Fitting an antibody to a plasmid maintenance killer protein

A patch rich in arginine and lysine is an awkward thing to bind. Its side chains are long, flexible and comfortable in water, so a partner must make up for the water it displaces. Our target, a plasmid maintenance system killer protein from Bradyrhizobium, presents such a patch, with charged loops beside strands that carry an exposed tryptophan.

Target sequence: MNTFADERTEDVFHGRHRTDVPESVARRAARQIDILLAAARLEDCRIAGRGRIAKRRNTAPPTFCCNTEGQWWITFQWQLEKAVNIALEDTG

The binder is an antibody Fv, a pair of heavy and light variable domains.

Starting design: VH: EVQLVESGGGLVQPGGSLRLSCAASEFTISKYGMSWVRQAPGKGLEWVSVILESEDIYYADSVKGRFTISRDNSKNTLYLQMNSLRAEDTGVYYCARESFNRFNYWGQGTLVTVSS VL: DIQMTQSPSSLSASVGDRVTITCQASQDDDSFLNWYQQKPGKAPKLLIFDVDLLQTGVPSRFSASGSGTDFTFTISSLQPEDIATYYCHQSTDDSSTFGQGTRLEIK

In silico complex, binder last:
């Protein structure tokens, strides 16, 4: 199981420059990912979503999401008591 | 720009069949959930069916067993096969793209009229 | 399945008025709750998603809030171009449901 779903998300978390992600989105996403990686329980992930974590419908394994900014979302799965496959997505 | 264009509507007798198409442009149809939403004259919106990016398919109870949703990825086109049509199926049929449980793009609709 | 009940079914208001529409879901499901505008003869347009997030390009006079089963949509200062029918919407794993709609007129 990978911590990040893709290179873009990993770059954003580590503060590496991306031309395909607005700077404000990158800063917010990095903070949200910090919270997700520090979470001990799934319900602790609500802090990244400001009290709200939504479940993306009909996903297996269950995929959770929280809004970063506008149409930008972070998705993740909860496995082995940690957030995995974290992705920053532009949902258009 | 993202566009969805429905076609195939028309006048059909009760018990008849009709196939609707929705041609998509500027995005790959298989990467999104795609839904049909209908609206009877002067009435509200009613969700009909979805095919998700996972290929899972769901129907409203009112159309189960009579309607079949499908898509042809090589043509980037969504379909709705409607069989055993009833008067209450009359309405404008919209094609809608779903992203994170919301319909962020809609076509302009195609009219289906079921009457004698 | 979740049922969505909007109130009121219709209303008339003057330009500049604050307009409030409510939506009640039959179950608390932590599902996304969205709001759409449909102008006469047009396809619906997404205004608000995930309870209170404004779609890009939507004027700031539109807002929404809610939690659990009770949700509210507000136009802070009604404009003539806001004549439309407004729908709330929620999806579950296997279905999607709209409220019955609220028809808004300018008097």
């Amino acid at each position: 199981m990978n911590t990040f779903a893709d290179e873009r998300t990993e770059d954003v978390f580590h503060g590496r420059h991306r031309t395909d992600v607005p700077e404000s989105v990158a800063r917010r996403a990095a903070r949200q990912i910090d919270i997700l990686l520090a979470a001990a329980r799934l319900e602790d992930c609500r802090i990244a979503g400001r009290g709200r974590i939504a479940k993306r419908r009909n996903t297996a394994p269950p995929t959770f999401c929280c809004n970063t900014e506008g149409q930008w979302w972070i998705t993740f799965q909860w496995q082995l008591e940690k957030a995995v496959n974290i992705a920053l997505e532009d949902t258009g | 720009e993202v566009q969805l264009v429905e076609s195939g509507g028309g006048l059909v007798q009760p018990g008849g069949s009709l196939r609707l198409s929705c041609a998509a442009s500027e995005f790959t149809i298989s990467k999104y959930g795609m839904s049909w939403v209908r609206q009877a004259p002067g009435k509200g919106l009613e969700w009909v069916s979805v095919i998700l990016e996972s290929e899972d398919i769901y129907y409203a109870d009112s159309v189960k067993g009579r309607f079949t949703i499908s898509r042809d990825n090589s043509k980037n086109t969504l379909y709705l096969q409607m069989n055993s049509l009833r008067a209450e199926d009359t309405g404008v049929y919209y094609c809608a793209r779903e992203s994170f449980n919301r319909f962020n793009y809609w076509g302009q609709g195609t009219l289906v009229t079921v009457s004698s | 399945d979740i049922q969505m009940t909007q109130s009121p079914s219709s209303l008339s208001a003057s330009v500049g008025d604050r307009v409030t529409i409510t939506c009640q879901a039959s179950q608390d499901d932590d599902s996304f709750l969205n709001w759409y505008q449909q102008k006469p003869g047009k396809a619906p347009k997404l205004l608000i998603f995930d309870v209170d997030l404004l779609q890009t390009g939507v004027p700031s006079r539109f807002s929404a809030s809610g939690s659990g089963t009770d949700f509210t949509f507000t136009i802070s200062s009604l404009q003539p171009e806001d004549i439309a029918t407004y729908y709330c919407h929620q999806s579950t794993d296997d279905s999607s449901t709209f409220g019955q709609g609220t028809r808004l007129e300018i008097k």

Binder residues carry H: or L: for the heavy or light chain, target residues have no prefix, and numbering is sequential along each chain. All structures and binding effects here are computed, and none has been tested by experiment. Each mutant is built on the running best, initially the starting design, and compared with it.

1. Problem: Does L:Asp30Val raise binding? Solution: It doesn't; predicted binding is flat. The aspartate, in CDR-L1, only grazes Arg46, and valine finds no lasting partner. Elsewhere, L:Asp52 gains a salt bridge to Arg50 and L:Ser91 trades packing on Arg57 for a hydrogen bond, with no clear net benefit. The starting design stays.

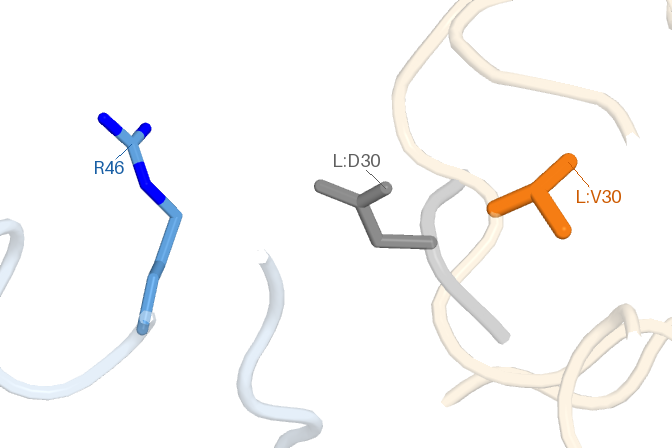
L:Asp30Val near Arg46, with the old side chain gray, the new one orange and target residues blue, as in all the close-ups. These views use one predicted model apiece and draw its polar contacts as dashes; the text goes by what most predictions agree on, which may be fewer bonds.

2. Problem: What is the expected effect of L:Asp93Lys together with L:Ser95Val? Solution: They are expected to diminish binding. In CDR-L3, the aspartate rests against Arg57 and Asn58 and hydrogen-bonds to the Asn58 backbone, while the backbone of L:Ser95 bonds to Arg57. The mutant cannot be placed reliably on the target, so its contacts are unknown. Lysine may be repelled by this positive loop, but either swap could be responsible, and both are dropped.

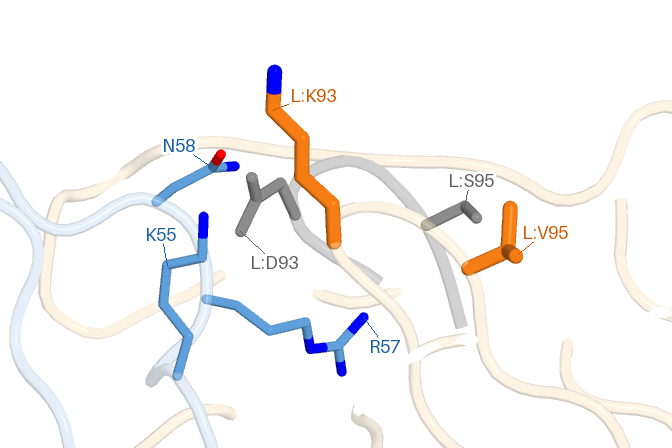
L:Asp93Lys and L:Ser95Val beside Lys55, Arg57 and Asn58.

3. Problem: Do H:Arg102Tyr and L:Thr92Asp compromise binding? Solution: They don't; they are predicted to strengthen it greatly. The CDR-H3 arginine offers just a hydrogen bond to Thr91. Tyrosine keeps that link, and both packs against and hydrogen-bonds to Gln71 and Trp73. In CDR-L3, aspartate preserves threonine's backbone bond to Arg57. Elsewhere, H:Asn104 reaches the Thr91 backbone and L:Asp50 engages Arg50. Both swaps make the binder more negative, which plausibly suits this site, though their shares of the gain cannot be separated here. This mutant becomes the running best.

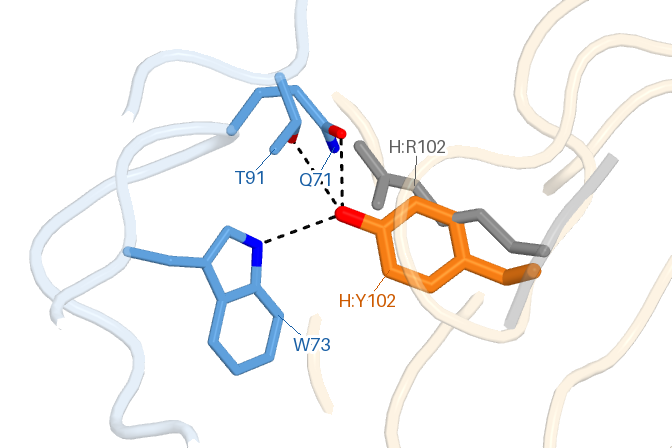
H:Arg102Tyr with Gln71, Trp73 and Thr91.

4. Problem: Does H:Tyr102Phe disrupt association with the target? Solution: Yes, predicted association is weakened. Phenylalanine is tyrosine without the hydroxyl. It still lies against Trp73, but loses the packing on Gln71 and the hydrogen bonds to Gln71, Trp73 and Thr91. Other bonds go too, including that from L:Gln55 to Gln71, despite a new salt bridge between L:Asp93 and Lys55. The hydroxyl appears to anchor a small polar network, and tyrosine stays.

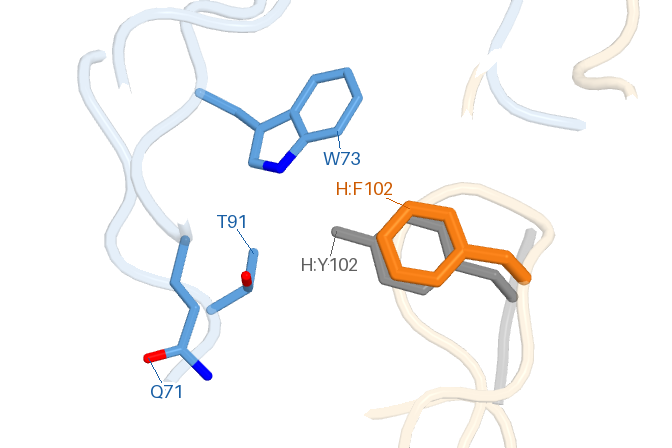
H:Tyr102Phe with Gln71, Trp73 and Thr91.

5. Problem: How does H:Leu52Phe stack up against the running best? Solution: Ahead of it in predicted binding. Leucine, in CDR-H2, packs only against Asn58, whereas phenylalanine covers Arg57 as well. An aromatic face is a good partner for arginine's flat, charged tip and its hydrocarbon stem. That may outweigh a few contacts lost elsewhere, including the packing of H:Tyr58 on Asn58. The swap joins the running best.

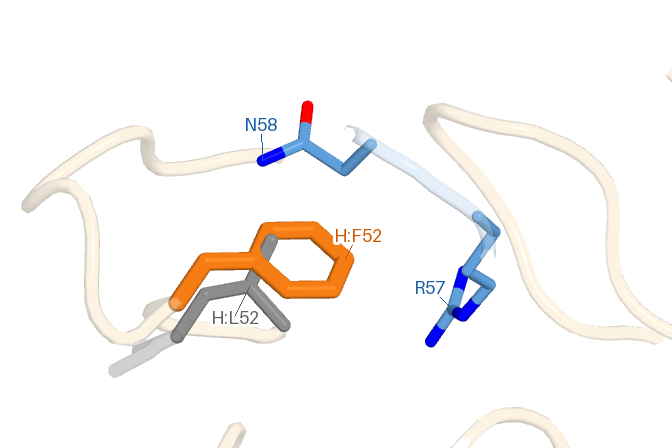
H:Leu52Phe beside Arg57 and Asn58.

6. Problem: Does L:Ser96Val raise binding? Solution: It doesn't; computed binding is about the same. Serine and valine alike only brush Arg57 from this CDR-L3 position. The added hydrophobic bulk seems to find little to cover, and serine is retained.

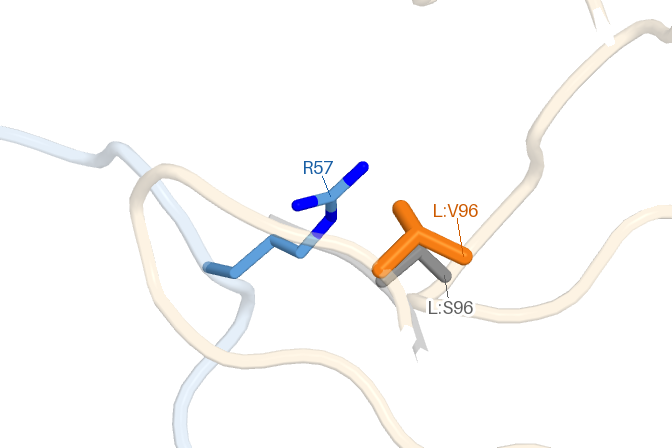
L:Ser96Val near Arg57.

7. Problem: What should we expect from H:Tyr32His? Solution: It is expected to have little effect on binding. The CDR-H1 tyrosine makes only glancing contact with Asp90, and histidine makes no persistent contact. There is apparently little to lose at this edge of the site, and the running best is unchanged.

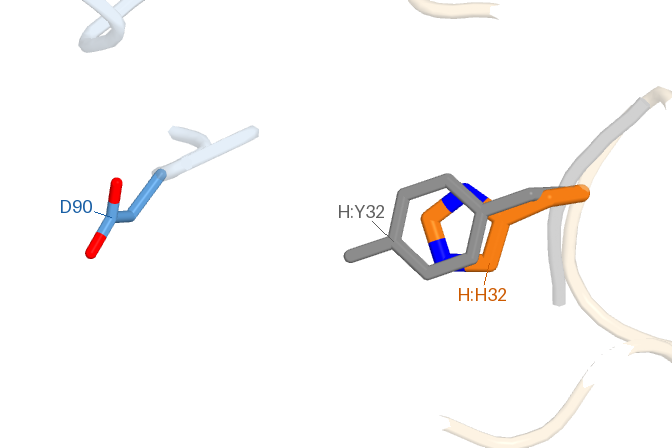
H:Tyr32His near Asp90.

8. Problem: Does L:Phe49Leu compromise binding? Solution: Yes, predicted binding suffers. This framework residue, just before CDR-L2, packs against Trp73 as either phenylalanine or leucine. The losses fall on H:Tyr102, which lets go of Gln71 and no longer hydrogen-bonds to Trp73. The swap may therefore act indirectly, by unsettling the tyrosine. It is not kept.

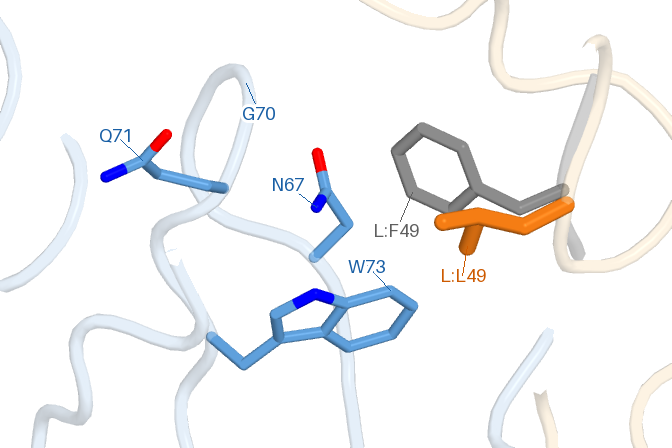
L:Phe49Leu with Asn67, Gly70, Gln71 and Trp73.

9. Problem: Do H:Tyr105Ala and L:Asp93Thr disrupt association? Solution: Yes, association is predicted to weaken. The CDR-H3 tyrosine rests on Gly92, which the much shorter alanine does not hold. In CDR-L3, threonine gives up aspartate's packing and hydrogen bond at Asn58 and merely skims Arg57. H:Tyr102 also stops packing on Gln71. With contacts lost at both swaps, neither can be singled out, and both are discarded.

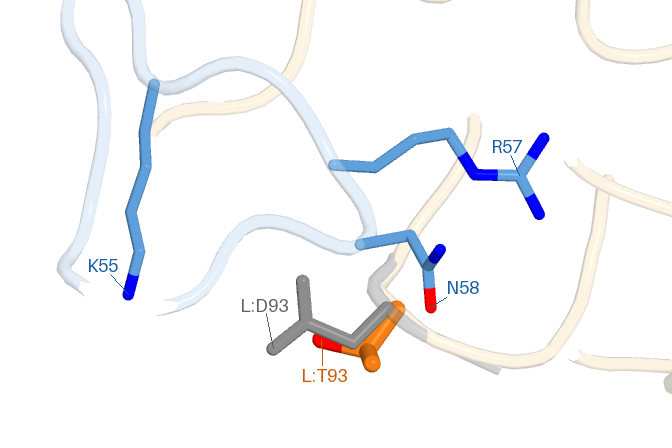
L:Asp93Thr beside Lys55, Arg57 and Asn58.

10. Problem: How does H:Glu53Gln compare with the running best? Solution: It falls behind in predicted binding. The CDR-H2 glutamate forms a salt bridge with Arg56, while glutamine, similar in shape but neutral, hardly meets it. The missing charge is the likely cause, and a new bond from the H:Ser99 backbone to Arg56 does not make up the difference. Glutamate stays.

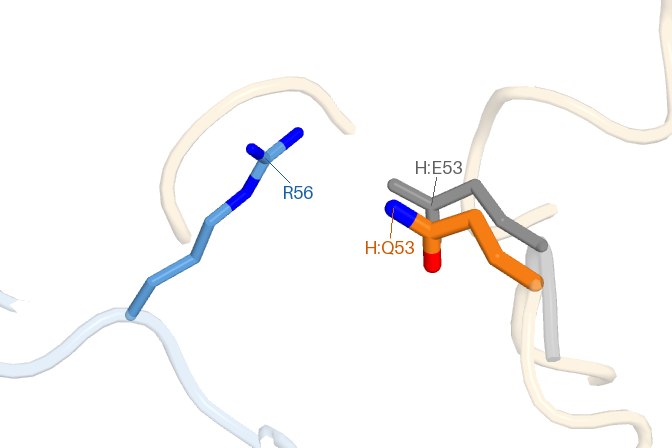
H:Glu53Gln beside Arg56.

11. Problem: Do H:Glu98His and L:Phe49His raise binding? Solution: They don't; they lower predicted binding sharply. The CDR-H3 glutamate lies along Arg57 and forms a salt bridge with it, and the phenylalanine packs on Trp73. The mutant has no trustworthy bound arrangement to inspect. Histidine removes a negative charge at one position and adds polarity at the other, and either or both could do the damage. Neither is kept.

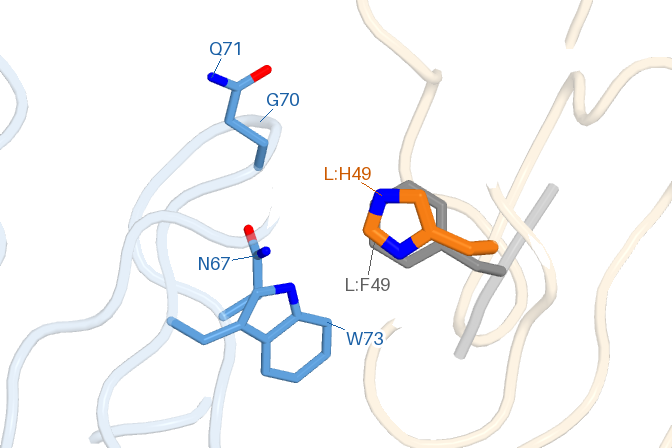
L:Phe49His with Asn67, Gly70, Gln71 and Trp73.

12. Problem: What is the expected effect of H:Tyr102Met? Solution: It is expected to diminish binding. Methionine keeps the packing on Trp73 but loses tyrosine's hydrogen bond to it and all contact with Gln71. The bonds from L:Gln55 to Gln71 and from H:Asn104 to the Thr91 backbone also disappear. As with phenylalanine, hydrophobic contact alone seems insufficient, so tyrosine remains.

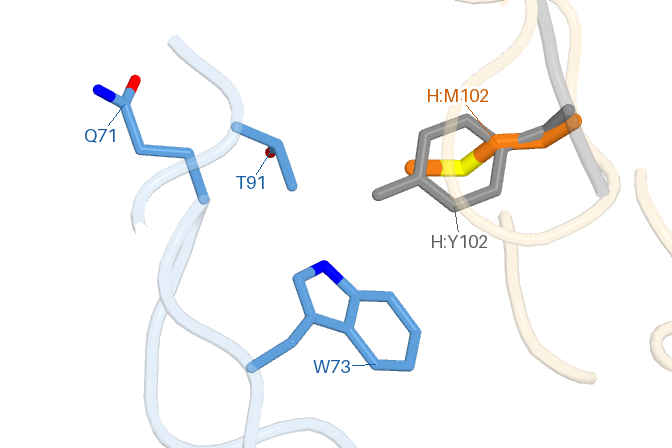
H:Tyr102Met with Gln71, Trp73 and Thr91.

13. Problem: Do H:Asn101Gln and L:Phe49Tyr compromise binding? Solution: Yes, modelled binding declines. In CDR-H3, asparagine hydrogen-bonds to the backbones of Lys55 and Arg57. The longer glutamine still packs on Arg57 but keeps only the Lys55 bond. Tyrosine holds on to Trp73 and adds bonds to Gln71 and the Gly70 backbone. Contacts are gained overall, so they do not readily explain the decline, and both swaps are set aside.

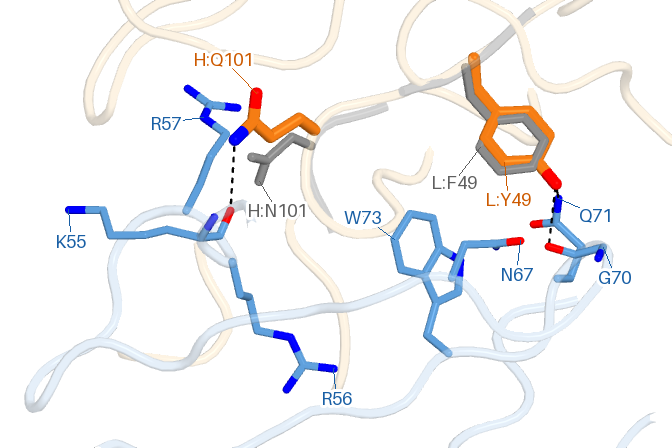
L:Phe49Tyr and H:Asn101Gln with Lys55, Arg56, Arg57, Asn67, Gly70, Gln71 and Trp73.

14. Problem: Does L:Phe49Val disrupt association? Solution: No, predicted association is essentially unaffected. Valine still packs against Trp73, now joined by L:Leu53, although H:Tyr102 and L:Gln55 lose hold of Gln71. A ring is evidently not essential here. Unlike leucine, valine leaves the hydrogen bond from H:Tyr102 to Trp73 intact, which may explain why it is tolerated. With no clear gain, phenylalanine stays.

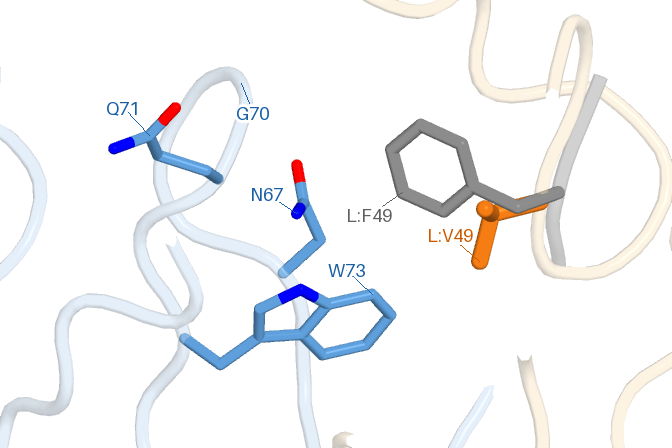
L:Phe49Val with Asn67, Gly70, Gln71 and Trp73.

15. Problem: How does H:Tyr58Trp stack up against the running best? Solution: Roughly level in predicted binding. Both of these polar aromatics hydrogen-bond to Asn58 from CDR-H2. The larger ring picks up nothing further, and tyrosine is retained.

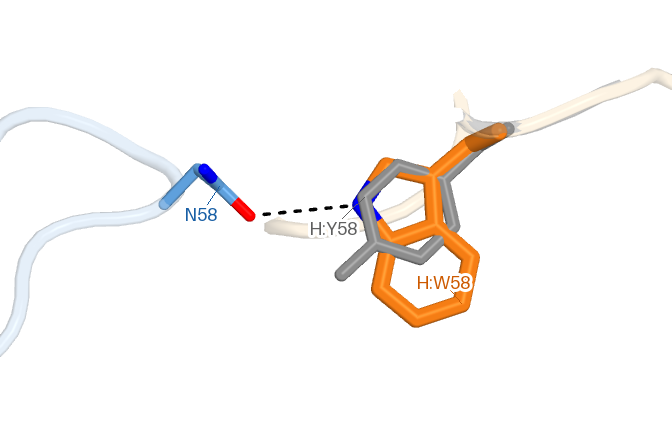
H:Tyr58Trp beside the target's Asn58.

16. Problem: Does L:Leu53Ser raise binding? Solution: It doesn't; it lowers it in the model. The CDR-L2 leucine packs against Arg50 and Asn67, while little serine scarcely reaches Asn67. H:Tyr102 also loses Gln71. Even polar target residues have surfaces worth covering, and leucine's bulk probably does that job. It stays.

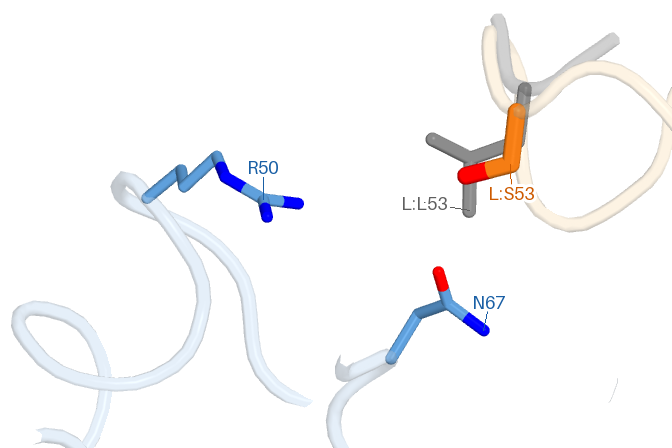
L:Leu53Ser beside Arg50 and Asn67.

17. Problem: What is the expected effect of H:Phe100Ile? Solution: It is expected to enhance binding. From CDR-H3, phenylalanine packs against Arg56, Cys65, Trp73, Thr75 and Thr91. Isoleucine keeps Arg56, Cys65 and Trp73 but leaves the threonines, and the salt bridge from H:Glu53 to Arg56 is lost. The contacts do not explain the gain, though a smaller, branched side chain may fit with less strain. This mutant becomes the running best.

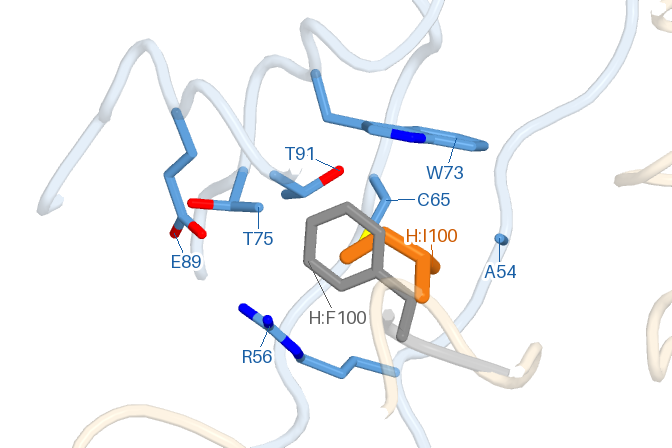
H:Phe100Ile among Ala54, Arg56, Cys65, Trp73, Thr75, Glu89 and Thr91.

The best design overall carries H:Leu52Phe, H:Phe100Ile, H:Arg102Tyr and L:Thr92Asp. It has a confidently modelled interface and is predicted to bind far better than the start.

Final design: VH: EVQLVESGGGLVQPGGSLRLSCAASEFTISKYGMSWVRQAPGKGLEWVSVIFESEDIYYADSVKGRFTISRDNSKNTLYLQMNSLRAEDTGVYYCARESINYFNYWGQGTLVTVSS VL: DIQMTQSPSSLSASVGDRVTITCQASQDDDSFLNWYQQKPGKAPKLLIFDVDLLQTGVPSRFSASGSGTDFTFTISSLQPEDIATYYCHQSDDDSSTFGQGTRLEIK

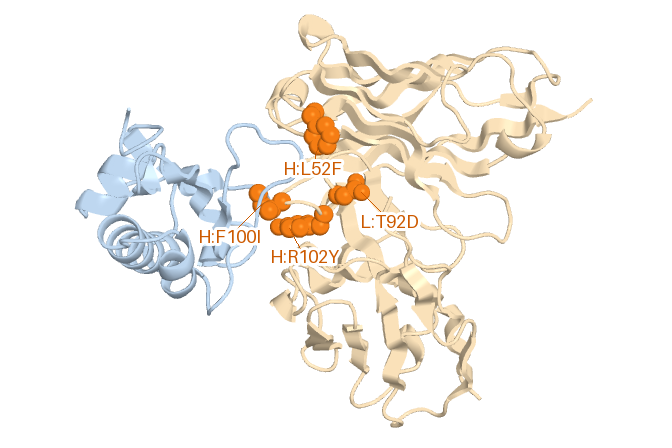
The final complex, with the target pale blue, the binder pale orange and side chains that differ from the start shown as orange spheres.

So what does this target want? Around Trp73, the predictions favor hydrophobic packing with a well-placed polar group. H:Tyr102 supplies both, bonding to Gln71 and Trp73 where phenylalanine and methionine cannot. Beside it they prefer isoleucine to phenylalanine at H:100, and accept phenylalanine or valine at L:49.

Along the basic loop, the predictions favor acids together with side chains that cover the arginines. In the final model, H:Glu98 pairs with Arg57, L:Asp93 with Lys55, and L:Asp50 and L:Asp52 with Arg50 and Arg52. H:Phe52 covers Arg57 and Asn58, L:Leu53 covers Arg50 and Asn67, and H:Asn101 grips the loop's backbone.

The predictions argue against removing the hydroxyl at H:102, shrinking L:53 to serine, placing leucine at L:49, or neutralizing H:Glu53, although the final model lacks its salt bridge. Replacing H:Glu98 or L:Asp93 also looks risky, on the evidence of paired swaps only. The swaps tried at the fringe, at L:30, L:96 and H:32, make little predicted difference.